# Binding a dehydrogenase with two helices

Target, 2-amino-4-deoxychorismate dehydrogenase: MEVCILMGSPKKKGNTAAILKPFIEELENYNSNIEVIWLYDCKIEPCIACKKCQDNLFDFGCYCKDDVQKIFKKILMCDLIVFATPIYSWYCTSPMKALLDRLVYGMNKYYGNEKGPALWAGKSVALITTCGYRPEKGADIWENGMKRYCKHSQLKYIGMLVERDLGKPNFMNKEKEEHSRQFAKQIYYILSNSIELDNC

Starting design, an 87-residue minibinder: SSEMEWLKKFLVKRLRTFKRFIKELKISIEEIKNSEDGESEDNLEEIEDLEELLADLQENYEIFFKAIKKFKGKELLNQVKEELKKQ

Computed backbone of the complex, before any changes:
Amino acid sequence: MEVCILMGSPKKKGNTAAILKPFIEELENYNSNIEVIWLYDCKIEPCIACKKCQDNLFDFGCYCKDDVQKIFKKILMCDLIVFATPIYSWYCTSPMKALLDRLVYGMNKYYGNEKGPALWAGKSVALITTCGYRPEKGADIWENGMKRYCKHSQLKYIGMLVERDLGKPNFMNKEKEEHSRQFAKQIYYILSNSIELDNC
Amino acid sequence: SSEMEWLKKFLVKRLRTFKRFIKELKISIEEIKNSEDGESEDNLEEIEDLEELLADLQENYEIFFKAIKKFKGKELLNQVKEELKKQ
Repeated sequence: MEVCILMGSPKKKGNTAAILKPFIEELENYNSNIEVIWLYDCKIEPCIACKKCQDNLFDFGCYCKDDVQKIFKKILMCDLIVFATPIYSWYCTSPMKALLDRLVYGMNKYYGNEKGPALWAGKSVALITTCGYRPEKGADIWENGMKRYCKHSQLKYIGMLVERDLGKPNFMNKEKEEHSRQFAKQIYYILSNSIELDNC
Repeated sequence: SSEMEWLKKFLVKRLRTFKRFIKELKISIEEIKNSEDGESEDNLEEIEDLEELLADLQENYEIFFKAIKKFKGKELLNQVKEELKKQ
């Protein structure tokens, strides 16, 4: 299984990164290939909705020569896309939002003169989220936004792992570690059964 | 060429994923319809949403074949179709 983790946190030793560690370890036990892309380490310009990408139906086609072009290619080759982010102002972090805007145009070729394909259609999406409020109040807008984003993009939304971050020491514990591992196990089961169902 | 072989492998992988997702959506819709409360208003709305997504994905699948033929040629299209039959 090829996994692309888009990491929206600026904090390499932060709590969102801490949740990712058991998740990655569990998927590696299933011989998954995992790439983590730290979005704050990337040059990600905001989308200006110029629609130039619509002229190329099999590639990104964006005029901007920044790091989004290589992220686009890595996503196209993966089976699972993980959006990992702390909640900033009820949504993902700013570089992740900029990436989502560039990709909704670059992947979905339906905004040009001729209707083209959604290049990432059928890929699976999972969210890994930390938030300071209770999840039902702090992460609900982000999750609902991504459900709509996935529906529009013809992506399979699998679910969200969310943990509350009160800003205290000792954020990680055995329970959070087990939640992270169980989420990875559930995702692996879902994707493995999808492969077996492909009897066409 | 190695570029054409990579493109074929990429397109086959994408199209197999589309077929798998179409099959999964059809199964999900039938399971909701056959459930004990399948005609509830919430379940009827979910079925409508899933059927819209299914129609979009089926159209997307066909658009991919048309785009391959138009921009990459009939030979690649035939090779992709042959690879898809091998499952």

The site centres on a target loop running from E114 to K123. Around it, the target offers hydrophobic side chains at F58, L76 and M77, a largely polar stretch from K151 to K156, and a helix near its C-terminus. The binder meets this surface with its first and second helices. All structures and binding effects described here are computed, and confirming them would take experiments.

Each variant makes one replacement in the running best, which is initially the starting design.

## The central loop and its surroundings

What does R14→Q, in the binder's first helix, do to predicted binding?

Result: Predicted binding is greatly improved, and this variant becomes the running best. Arginine hydrogen-bonds to the backbone of target L119 and A121 but holds its positive charge near target K123. Glutamine keeps those bonds and adds one to K123 itself. The gain probably comes from turning a repulsion into a favorable polar contact.

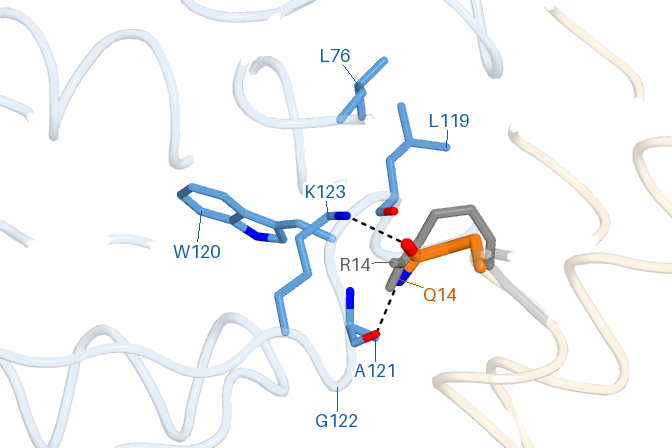
R14→Q, with the old side chain in gray, the new one in orange, and target residues including L119, A121 and K123 in blue. The close-ups each come from a single predicted structure, whose polar contacts are dashed; the text follows the consensus of the predictions, so the two can differ.

How does A67→V, in the second helix, compare?

Result: Predicted binding is essentially unchanged, so A67 stays. Valine touches target L57 as well as F58, but binder F64 loses its own contact with F58, and the changes may offset each other.

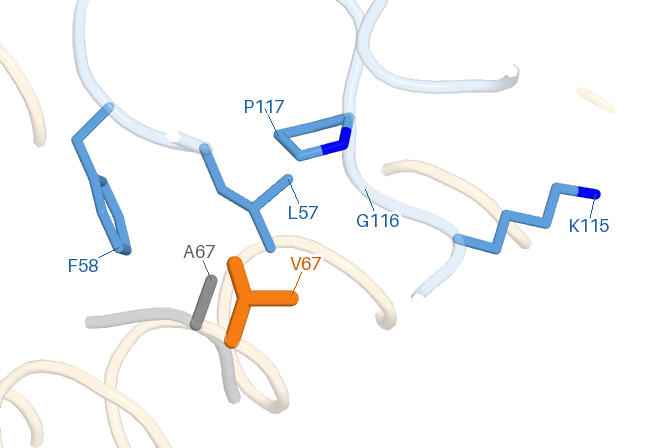
A67→V beside target L57, F58 and P117.

What follows from I63→L, one helical turn earlier?

Result: Predicted affinity holds about level, and I63 is retained. Isoleucine lies along target K115, G116 and P117, whereas leucine misses the proline. Either hydrophobic shape seems adequate against this part of the loop.

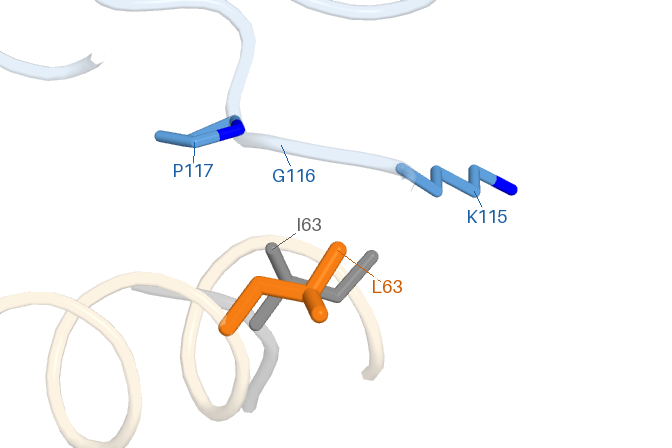
I63→L with target K115, G116 and P117.

How does K13→Q, in the first helix, fare?

Result: Predicted affinity falls, so lysine remains. K13 rests against target M77 and forms a salt bridge with target D79. Neutral glutamine offers a hydrogen bond to the M77 backbone, which apparently cannot make up for the lost charge pair.

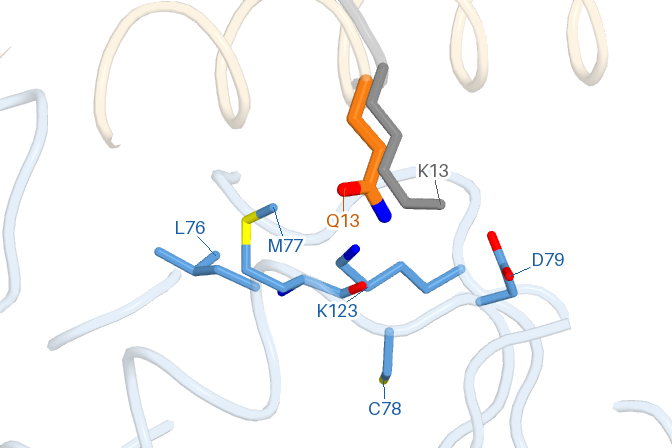
K13→Q near target M77, C78 and D79.

## Target F58, Q154 and the loop backbone

What is the effect of K72→H in the second helix?

Result: Predicted binding is much the same, and the replacement is not kept. Both side chains lean on target F58, suggesting that this contact has no particular need for lysine.

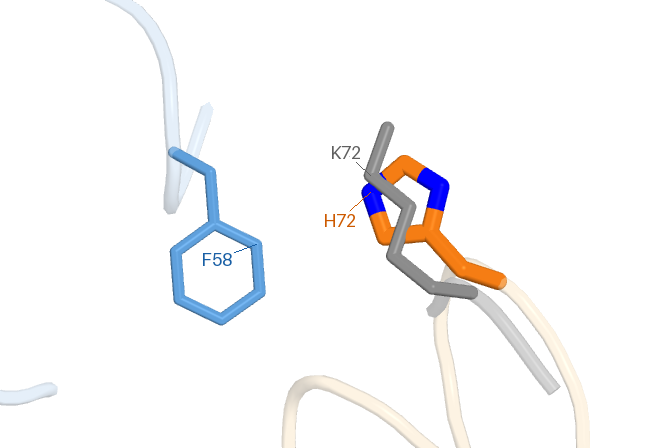
K72→H next to target F58.

What happens with L53→E, also in the second helix?

Result: Predicted affinity shows no clear change, and L53 stays. Leucine sits against target Q154, while glutamate finds no lasting partner on the target. A new backbone hydrogen bond from binder D56 to Q154 may compensate.

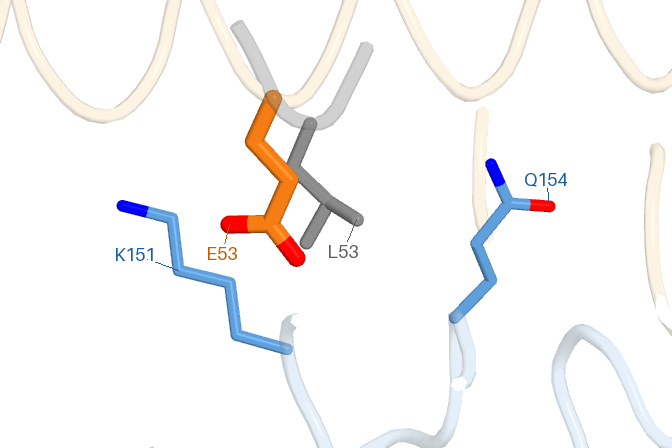
L53→E with target K151 and Q154.

Back in the first helix, how does Q14→L compare?

Result: This variant is a poorer predicted binder and is set aside. Leucine still touches target L119, but its side chain cannot hydrogen-bond to the loop backbone or to target K123. Binder N60 also loses its bond to target A118. Taken with R14→Q, this suggests that position 14 needs hydrogen-bonding groups as well as freedom from positive charge.

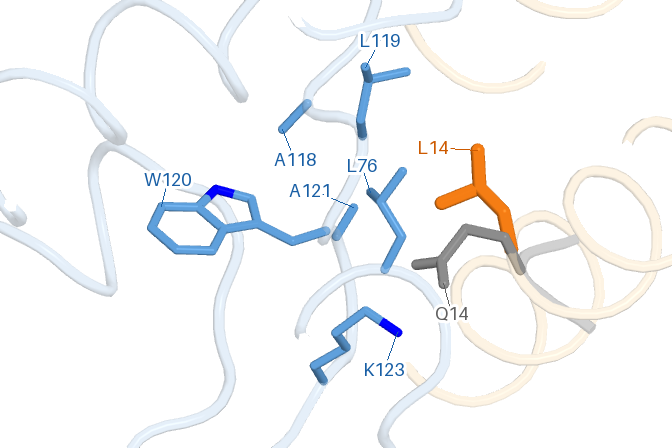
Q14→L among target L119, W120, A121 and K123.

What does L11→W, a turn earlier, do?

Result: It is expected to reduce affinity, so L11 remains. Either residue contacts target F58, but with tryptophan present, binder Q14 no longer nestles against target L119 and W120. The bulky ring may disturb the fit of the helix against the loop.

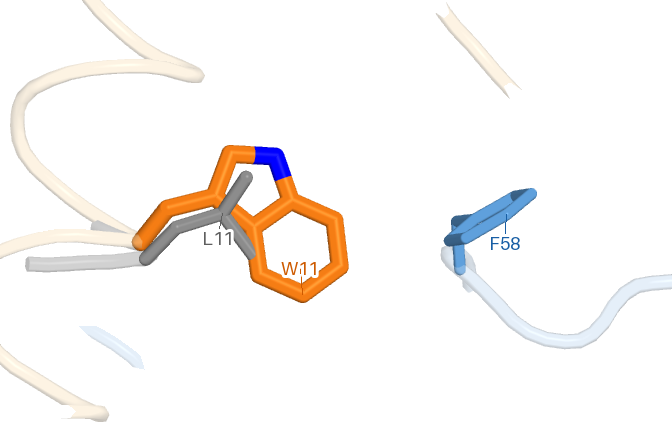
L11→W beside target F58.

How does predicted binding respond to N60→Q in the second helix?

Result: Predicted binding is reduced, and asparagine is kept. Both amides hydrogen-bond to the backbone of target A118 and touch target P117 and Q154, but glutamine loses the close packing against A118. Its extra methylene group may be more than this space comfortably holds.

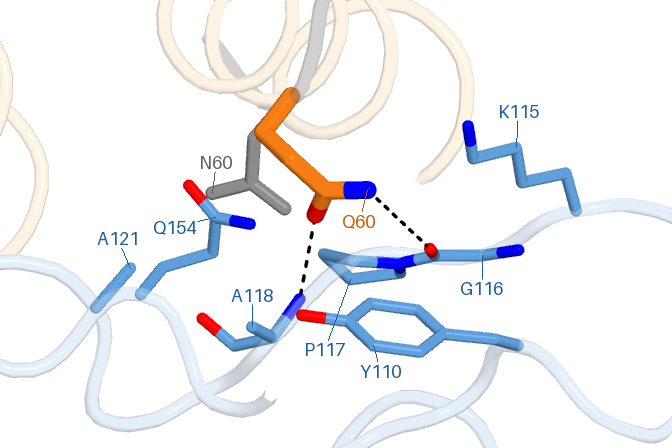
N60→Q with target P117, A118 and Q154.

What comes of F71→E, farther along the second helix?

Result: Predicted affinity rises, and E71 joins Q14 in the running best. Phenylalanine touches only target L57 in the preceding design, while glutamate reaches target L57 and F58. Binder A67 also gains contact with target P117, though binder N60 loses it. Glutamate forms no salt bridge with the target, so the benefit may lie in removing the aromatic ring.

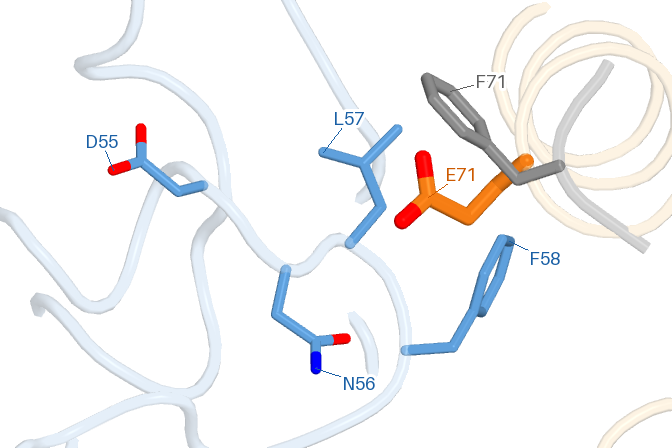
F71→E near target N56, L57 and F58.

## The flanks of the central loop

How does E24→V, in the first helix, fare?

Result: Predicted affinity drops, and E24 stays. Valine preserves packing against target S194 and L197 but gives up the salt bridge to target K156 and the hydrogen bond to S194. Those polar interactions are the likely value of glutamate here.

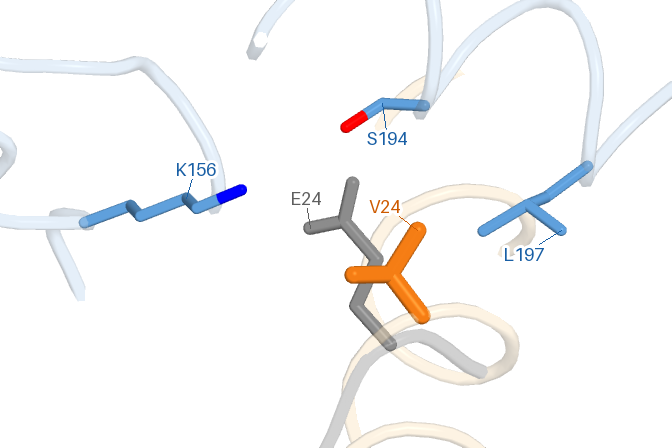
E24→V with target K156, S194 and L197.

What is the effect of L57→V in the binder's second helix?

Result: The variant is a better predicted binder, and V57 is carried forward. Both side chains touch target Q154, so the direct contact does not explain the difference. The smaller residue may let its neighbors settle: binder N60 gains packing against target P117 and A118, although several hydrogen bonds from the first helix are lost.

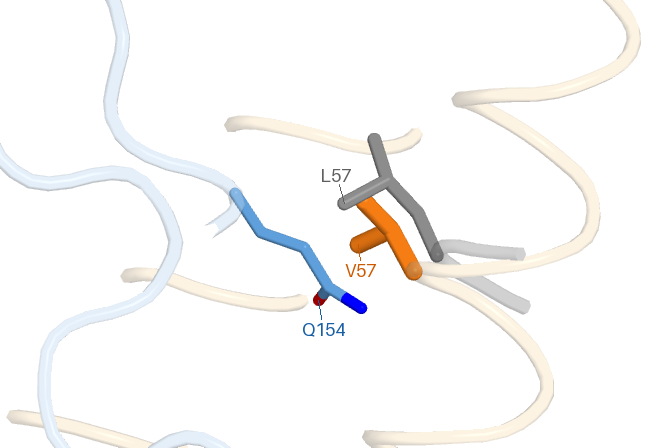
Binder L57→V beside target Q154.

With V57 in place, what does E71→L do in the same helix?

Result: Predicted binding is about unchanged, so E71 remains. Leucine keeps neither of glutamate's contacts with target L57 and F58, at no evident cost. This supports the inference that F71→E helps by removing phenylalanine more than by adding a charge or a contact.

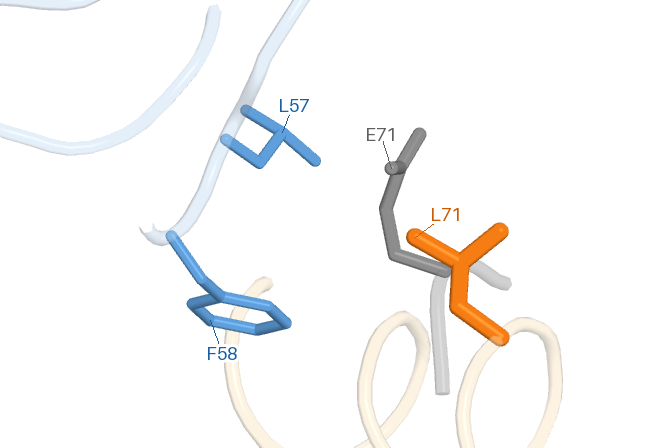
E71→L with target L57 and F58.

## The face of the first helix

How does T17→Y compare with the running best?

Result: Predicted binding is reduced, and threonine is retained. T17 sits against target G122. Tyrosine keeps that contact, extends to target K123 and hydrogen-bonds to target D79, so the contacts alone do not account for the loss. A large ring may be awkward where the helix approaches a glycine.

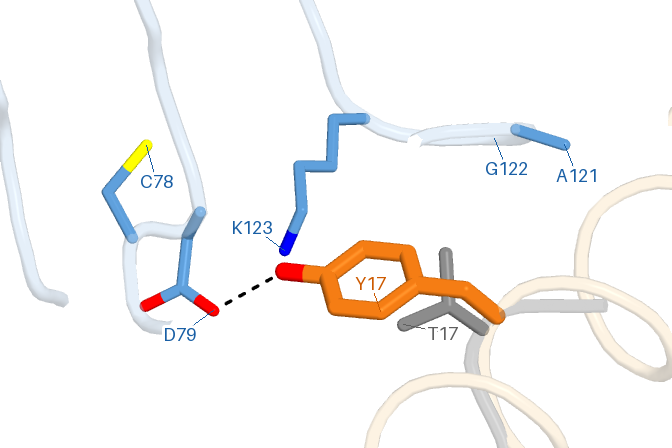
T17→Y among target D79, G122 and K123.

What happens with F18→I at the adjacent position?

Result: This replacement is expected to enhance affinity and enters the running best. Isoleucine touches target A121, as phenylalanine does, while binder K13, Q14 and R20 regain hydrogen bonds to the backbone of target M77, L119 and S194, respectively. The smaller side chain plausibly lets the first helix seat better, outweighing the second helix's lost hydrogen bonds to target Q154.

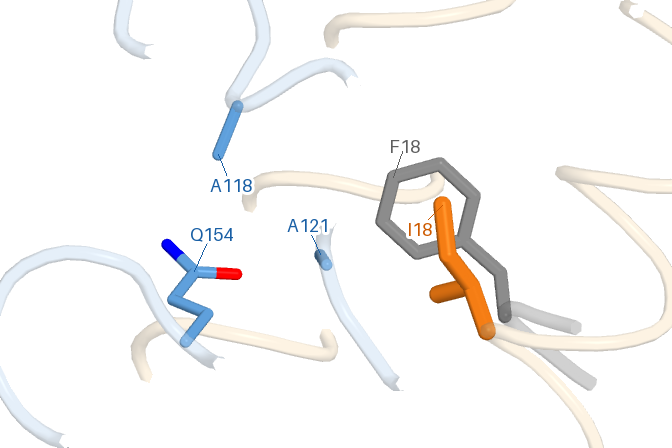
F18→I near target A118, A121 and Q154.

What does W6→H do near the binder's N-terminus?

Result: Predicted affinity falls, and W6 stays. Tryptophan spreads over K73, L76 and M77 on a target helix. Histidine makes no persistent contact, and binder F10 and K13 also lose their packing against M77. The smaller, more polar ring seems unable to cover this largely hydrophobic patch.

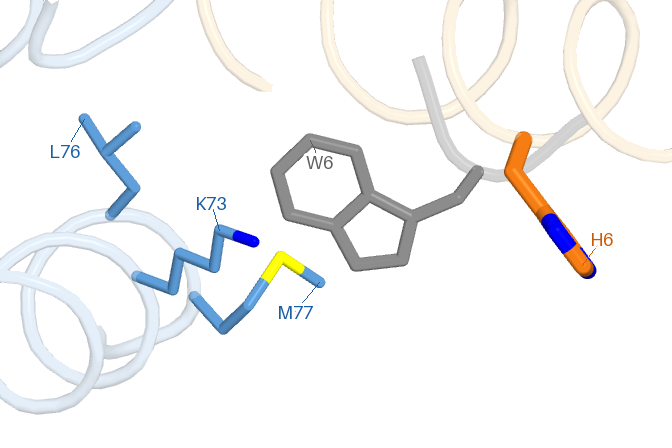
W6→H with target K73, L76 and M77.

## The whole interface

The best design overall carries R14→Q + F18→I + L57→V + F71→E. It is a far better predicted binder than the starting design, and its interface is modelled with confidence.

Its sequence: SSEMEWLKKFLVKQLRTIKRFIKELKISIEEIKNSEDGESEDNLEEIEDLEELLADVQENYEIFFKAIKKEKGKELLNQVKEELKKQ

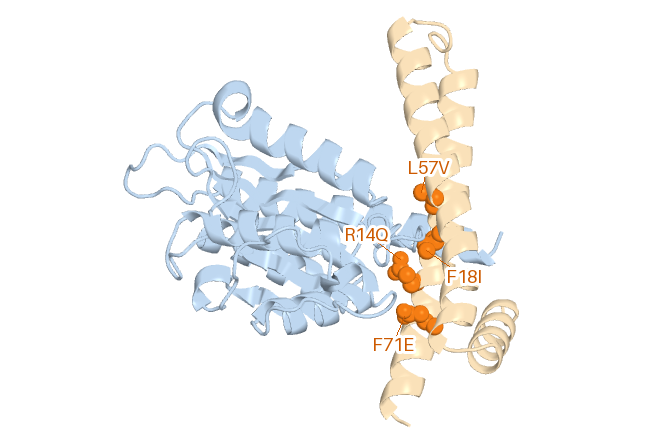
The final complex, with the target in pale blue, the binder in pale orange, and the side chains that differ from the start as orange spheres.

The predictions favor neutral amides against the backbone of the target's central loop. Binder position 14, the site of the largest improvement, does best with glutamine, which bonds to both the backbone and target K123. Position 60 prefers the shorter asparagine.

Around that centre, they favor a large aromatic side chain at binder position 6 for target L76 and M77, a positive charge at 13 for target D79, and a negative charge at 24 for target K156. Modest size suits the packing positions, as in binder L11, T17, I18 and V57. Positions 53, 63, 67 and 72 each tolerate the one alternative tried, and 71 accepts glutamate or leucine.

The predicted liabilities in the binder are a positive or purely hydrophobic side chain at 14, the loss of the salt bridge at 13 or 24, a small polar ring at 6, and bulky aromatic rings at 11, 17, 18 or 71, even where the ring touches more of the target.